Mutating a minibinder against a putative methyltransferase

The target was a putative methyltransferase from Micrococcales.

Target sequence, possibly one domain of the protein: MSADPRIVDLYDLDNPDGSDHDHYRALADEIDARRVVDLGCGTGMLTVSFARRGRHVLGVDPTPAMLAYARRRPGAEGITWVDGDSRALADLDLADGVDCAVLTGNVVQHIPDPDWQRTLVDLRRVMRDGGVLAFETRNPAVRAWEDWAAAPPSTRETAHGPLREWYEVTEVAPGRIRLDSRTVFEETGEHVLDSTELAFRDRATVTAQLAAAGFALEALAGDFVGGAYEERSSRVLVVRAVAVRG

Starting binder sequence: MFELTPDEEENAERIVEKFEKEYGELSPEVREEAIEQLRKEYQSDSPSGFKAAMQLLLDAYKKR

In silico complex, binder last:
Amino acid sequence: MSADPRIVDLYDLDNPDGSDHDHYRALADEIDARRVVDLGCGTGMLTVSFARRGRHVLGVDPTPAMLAYARRRPGAEGITWVDGDSRALADLDLADGVDCAVLTGNVVQHIPDPDWQRTLVDLRRVMRDGGVLAFETRNPAVRAWEDWAAAPPSTRETAHGPLREWYEVTEVAPGRIRLDSRTVFEETGEHVLDSTELAFRDRATVTAQLAAAGFALEALAGDFVGGAYEERSSRVLVVRAVAVRG
Amino acid sequence: MFELTPDEEENAERIVEKFEKEYGELSPEVREEAIEQLRKEYQSDSPSGFKAAMQLLLDAYKKR
């Protein structure tokens, strides 16, 4: 995730509220969640929208620039913002348990193994028995990163001046993609590079990792409105898992 | 390029409708152009959201 506040502004603008956020809000309401953790909350757009009377919402993100943006968002005062990753959850008074934990916007892809295994263990430790863990992640079978690599550089006018943007994509191992997102601010020549490594996990891997951490896969969809998951063609795995009694 | 799901078709329109409610109605031509760009960005599974569609919308309202 970017440390540059200008890139963070653009991220929020580029990612409007949509059917993915509807899915997670509906899930929290369906289970009458009293405590919700939004892990990898970014700019906090979904996070603040979880708020309602009698609900404790936590937004957790390791990127200070993201949380700086999130804290300025309308509704941010009702949210507990946590600088860190899943390890920070152990320091919080969550003894009554978390009812619903979400990782959205393909956040899971940004957590490579073994950190993902640790993340699942950390989440299970704070979640009540029967609590729901929900996330989406890209399906490796469709190889989305090849389309990203093929896209030409683009230019646009923004509140931060004209800029040029492109991706460089490197497959560093099976199911592990280095994504280099490059932005040039044309008026100054300033170059911002945001490098990340994305893990692509298939259904079998997701299911096994959940089980090993004390979750059971409860539902798997191929879109955010409950469409059937098709292993060769669905772009995303939309996952719902339940914290099983230990 | 992937086939759109029904919810993606609907959400492309919904995003544009939200802009229209906040900033005013677009011409039919611009509205359709914005929706089509959102459809394209859904179909490419962009790692960074709807850059081109949002730029198109911002440009349309800037010229008002």

All structures and binding effects described here were computed, and none was measured.

The first trial took the starting binder as the baseline. Carrying Gln55→Glu, it was predicted to attach less firmly. In the binder's third helix, Gln55 had rested against the target's Arg156 and hydrogen-bonded to the backbone of Glu157. Glutamate kept only the packing, probably because it lacks the amide that can donate a hydrogen bond.

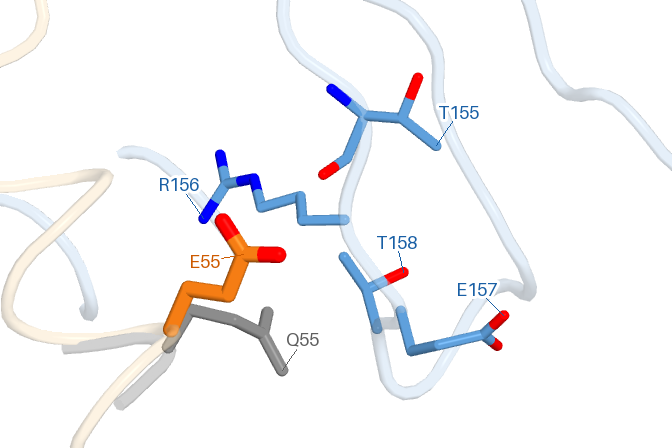
Gln55→Glu beside target Arg156 and Glu157, with the old side chain gray, the new one orange and target residues blue. The close-ups each come from a single predicted structure, whose polar contacts are dashed; some don't hold up in repeat predictions, and the text doesn't count them.

For the Met1→Lys + Asp7→Val variant, predicted affinity declined. Lysine lost Met1's faint contact with the target's Asp147. In the first helix, valine still touched target Val225 and removed a like charge near Asp223, but gave up Asp7's hydrogen bond to Ser19. That bond may have outweighed the repulsion, though either mutation could have been responsible.

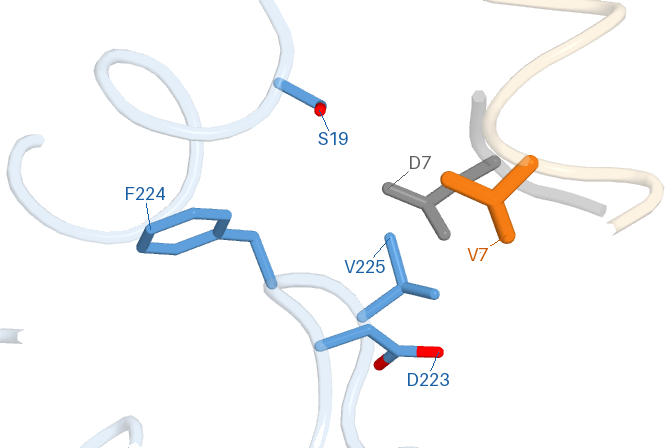
Asp7→Val near target Ser19, Asp223 and Val225.

In the presence of Phe2→Trp + Asn11→Asp, modelled binding appeared diminished. Phe2, in the binder's N-terminal loop, had lain against target Val142 and Arg235, whereas tryptophan found no stable contact. In the first helix, Asp11 kept asparagine's contact with target Gly18 and added hydrogen bonds to Ser19, without a net benefit for the pair.

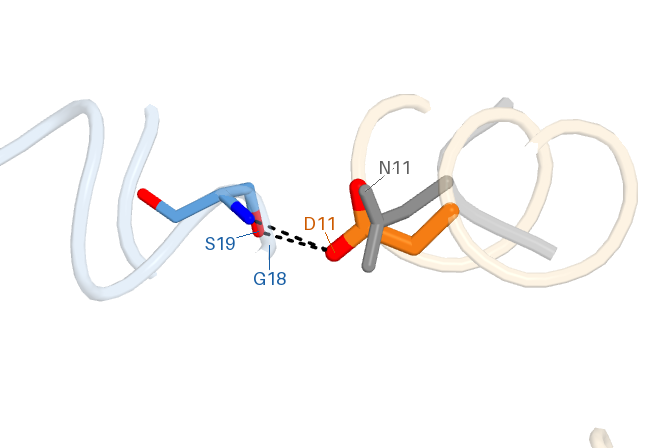
Asn11→Asp beside target Gly18 and Ser19.

With Met1→Thr + Lys51→Glu, the binder was expected to attach far less firmly, and it could not be placed reliably on the target. Met1 had been peripheral, but Lys51, in the third helix, had touched target Asp14 and Arg156 and formed a salt bridge with Glu165. Reversing its charge between acidic residues was the likelier cause.

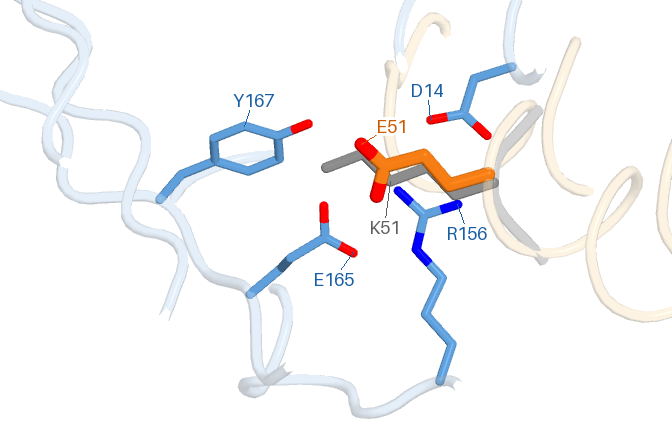
Lys51→Glu near target Asp14, Arg156 and Glu165, with the variant laid onto the baseline pose.

Predicted affinity fell sharply for Asn11→Ser + Phe50→Tyr, leaving the binding mode uncertain. Asn11 had touched target Gly18. Phe50, in the loop before the third helix, had packed against target Pro16 and shared a backbone hydrogen bond with Asp14. Tyrosine's hydroxyl may have fitted poorly there, although the serine could also have contributed.

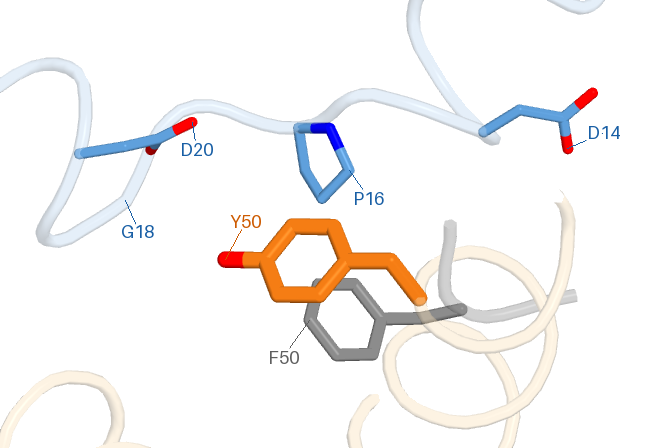
Phe50→Tyr near target Asp14, Pro16, Gly18 and Asp20.

With Phe2→Trp alone, computed binding appeared weaker. This time tryptophan retained phenylalanine's contacts with target Val142 and Arg235 and also reached Ser233. The contacts did not explain the decline, a reminder that touching more of a target need not mean fitting it better.

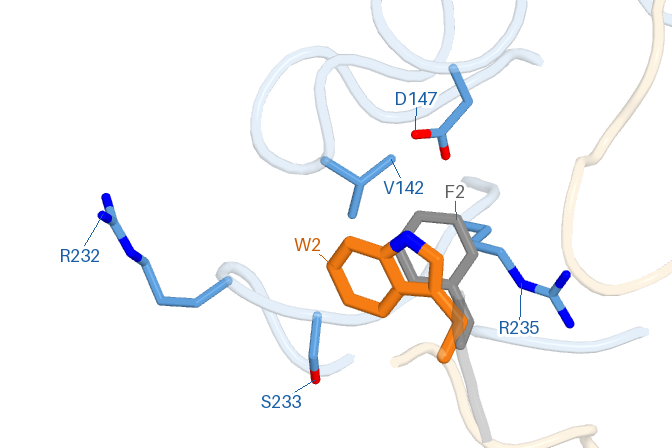
Phe2→Trp near target Val142, Ser233 and Arg235.

Carrying Glu3→Gln + Pro47→Tyr, the binder was predicted to hold much less firmly and had no dependable pose. Glu3 had only grazed target Arg235, while Pro47, in the loop after the second helix, had nestled against Trp148, Tyr167 and Leu179. A bulky tyrosine may have crowded that hydrophobic patch, but its effect was not isolated.

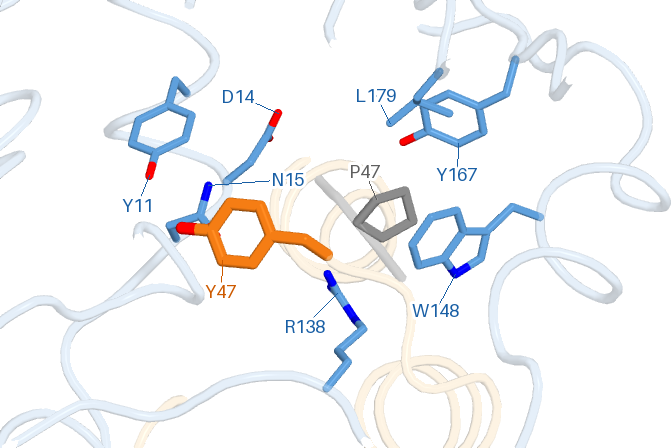
Pro47→Tyr near target Trp148, Tyr167 and Leu179, with the variant laid onto the baseline pose.

For the Tyr42→Asn variant, predicted affinity dropped steeply and no convincing complex emerged. Tyr42, in the second helix, had made only marginal contact with target Arg235, too little to account for the loss. Its large ring may instead have supported the binder's own fold.

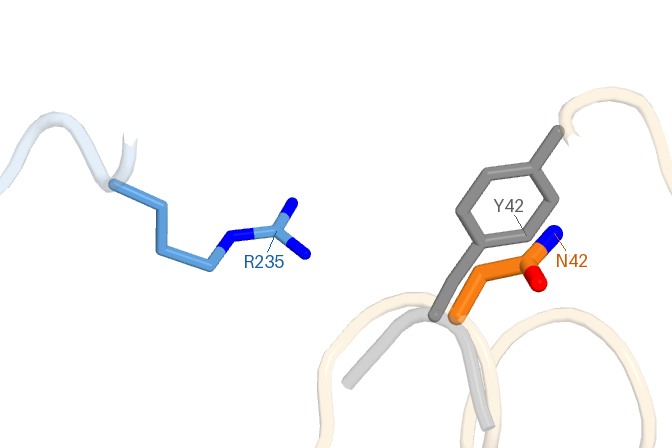
Tyr42→Asn near target Arg235, with the variant laid onto the baseline pose.

In the presence of Gln55→Leu, modelled binding appeared reduced. Like glutamate, leucine stayed against target Arg156 but lost the backbone hydrogen bond to Glu157, suggesting that this bond mattered. Elsewhere, the binder's Met54 slipped off target Asp14 and Pro16, while its Arg14 gained a salt bridge with Asp17 but approached the like-charged Arg25.

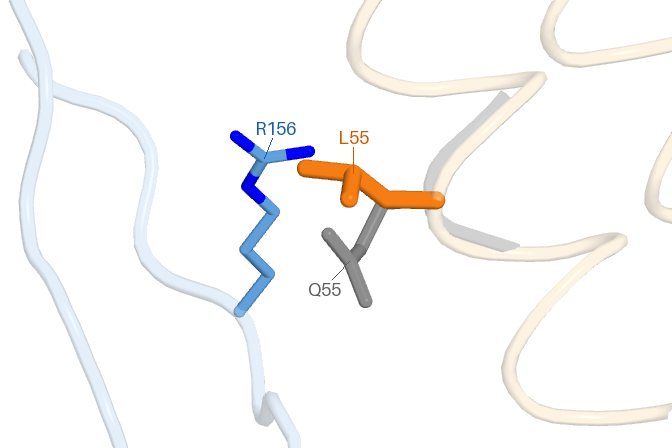
Gln55→Leu beside target Arg156, with the old binder laid onto the new pose.

With Pro47→Arg, the binder was expected to attach far more weakly, and its position became uncertain. A long, charged side chain replaced the compact ring that had met target Trp148, Tyr167 and Leu179. Together with the tyrosine variant, this suggested that the site favored proline's small size, its rigid backbone, or both.

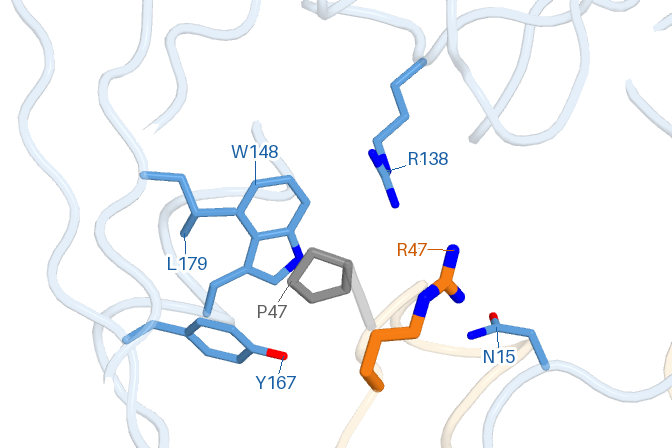
Pro47→Arg near target Trp148, Tyr167 and Leu179, with the variant laid onto the baseline pose.

Computed affinity declined greatly for Met54→Leu, which yielded no trustworthy pose. From the third helix, Met54 had packed against target Leu13, Asp14 and Pro16. Leucine is also hydrophobic, so the difficulty probably lay in its particular shape.

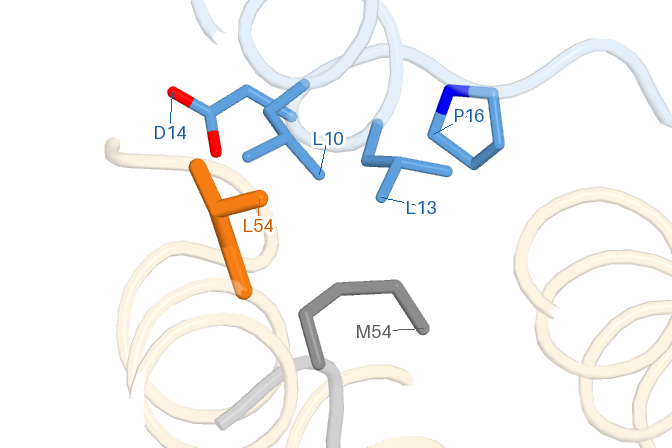
Met54→Leu near target Leu13, Asp14 and Pro16.

Given Asn11→Tyr + Lys51→Asn, predicted binding appeared greatly diminished, again without a reliable pose. Tyrosine added bulk where Asn11 had met target Gly18, and the short, neutral Asn51 could not replace lysine's salt bridge to Glu165. Either change might have unsettled the interface.

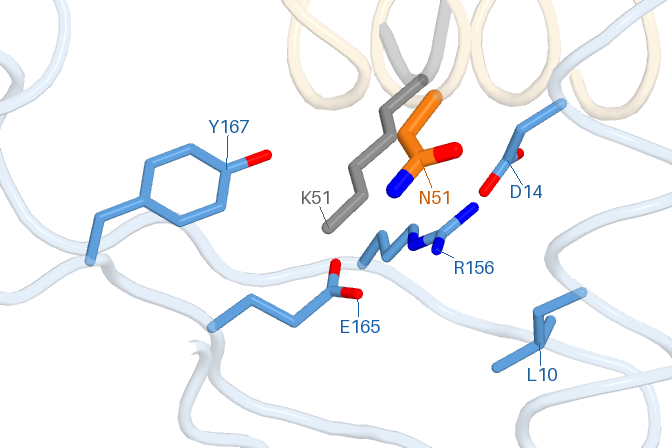
Lys51→Asn near target Asp14, Arg156 and Glu165, with the variant laid onto the baseline pose.

Carrying Asp45→Gln, the binder was predicted to attach far more firmly. In the loop after the second helix, Asp45 had formed a salt bridge with target Arg138, touched Ala144 and hydrogen-bonded through its backbone to Trp148. Glutamine gave up the salt bridge but kept the other contacts, packed against Arg138 and Arg235, and added a backbone hydrogen bond to Arg138. The longer, neutral side chain seemingly let the loop settle better. This variant became the baseline.

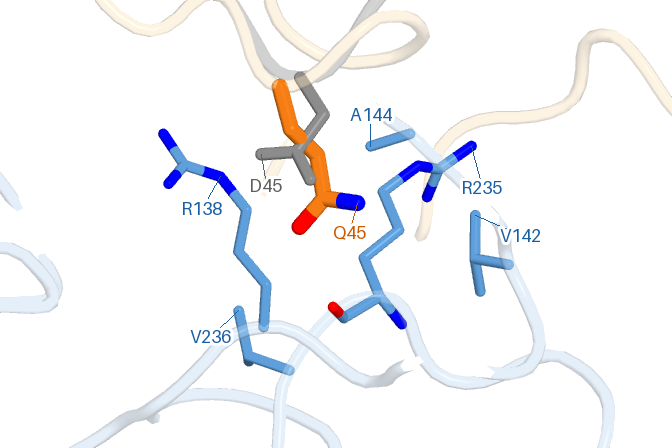
Asp45→Gln among target Arg138, Ala144 and Arg235.

For Arg14→Lys + Lys51→Leu on this new baseline, predicted affinity fell steeply and the pose was unresolved. The binder's Arg14, in the first helix, had touched target Gly18 and formed a salt bridge with Asp22. Lysine kept that charge with a different reach, while Leu51 removed the charge that had paired with target Glu165. Their effects could not be separated.

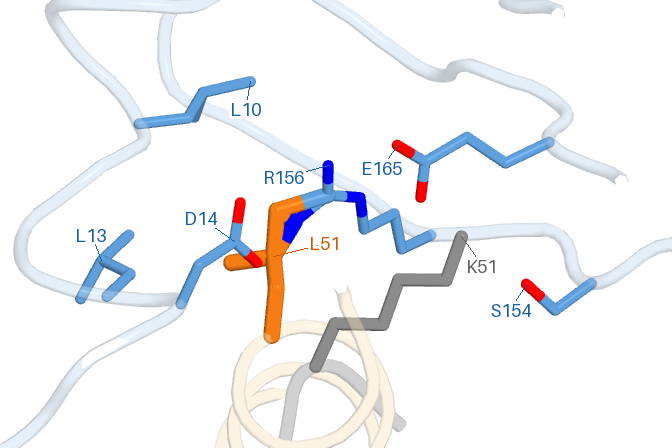
Lys51→Leu near target Asp14, Arg156 and Glu165.

In the presence of Ile15→Val + Lys51→Glu, modelled binding appeared much weaker. Valine preserved isoleucine's contact from the first helix to target Pro16. Glu51 traded the salt bridge with target Glu165 for one with Arg156, but now sat near the negative charges of Asp14 and Glu165. That repulsion probably dominated, although the smaller valine may have contributed.

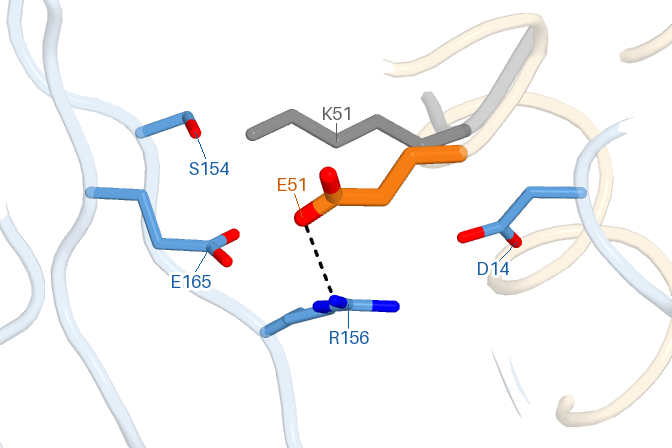
Lys51→Glu among target Asp14, Arg156 and Glu165.

With Arg14→Lys + Tyr42→Leu, the binder was expected to hold far less firmly and could not be positioned with confidence. Lysine again altered the partner of target Asp22, and leucine removed the aromatic ring near Arg235. Replacing Tyr42 had already been damaging alone, so the loss could not be pinned on Lys14.

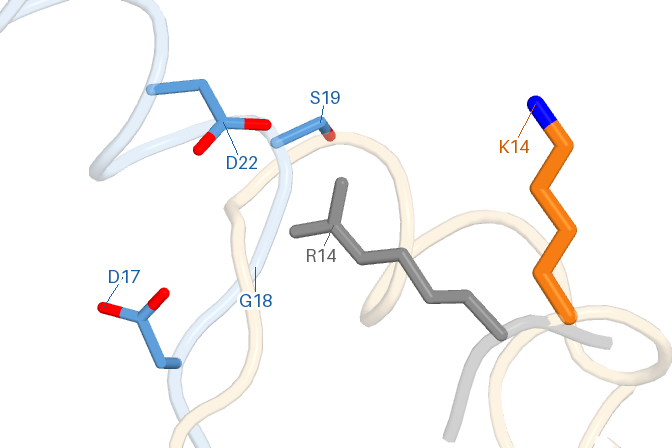
Arg14→Lys near target Gly18 and Asp22, with the variant laid onto the baseline pose.

For the Phe2→Ile + Met54→Ile variant, predicted affinity improved. Phe2 had no stable target contact in the Gln45 baseline, whereas isoleucine packed against Val142, Ser233 and Arg235 and made a backbone hydrogen bond to Arg235. Ile54 kept methionine's contact with target Leu13 but lost Pro16, and the binder's Asp7 gained packing against Asp223. The contacts pointed toward Ile2, but neither mutation was tested alone. Both were carried forward.

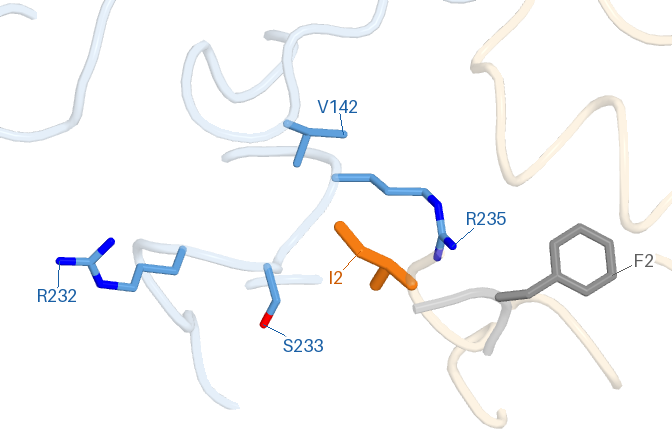
Phe2→Ile near target Val142, Ser233 and Arg235, with the old binder laid onto the new pose.

The best design overall carried Phe2→Ile + Asp45→Gln + Met54→Ile. It had a confidently modelled interface and was predicted to bind far better than the starting binder.

Final binder sequence: MIELTPDEEENAERIVEKFEKEYGELSPEVREEAIEQLRKEYQSQSPSGFKAAIQLLLDAYKKR

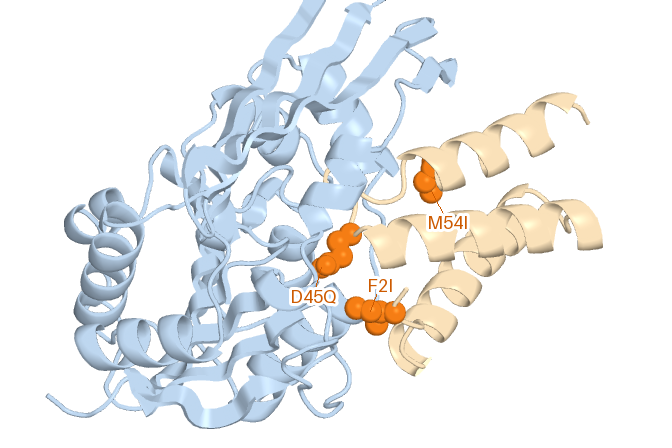
The final complex, with the target pale blue, the binder pale orange and the mutated side chains as orange spheres.

For this target, the predictions favored a neutral glutamine at binder position 45, against target Arg138, Ala144 and Arg235, and a compact proline at 47, against Trp148, Tyr167 and Leu179. They favored a positive lysine at 51 for target Glu165 and a hydrogen-bond donor at 55 for the Glu157 backbone. Isoleucines at 2 and 54 worked as a pair, meeting target Val142 and Leu13 respectively. The binder's Tyr42 was worth keeping despite its limited contact.

On less direct evidence, the predictions also favored keeping binder Phe50 and Ile15 against target Pro16, Asp7 and Asn11 bonded to Ser19, and Arg14 and Glu8 paired with Asp22 and Arg235 respectively. They argued against tryptophan at 2, large side chains at 47, acidic or neutral replacements at 51, leucine at 54, and glutamate or leucine at 55.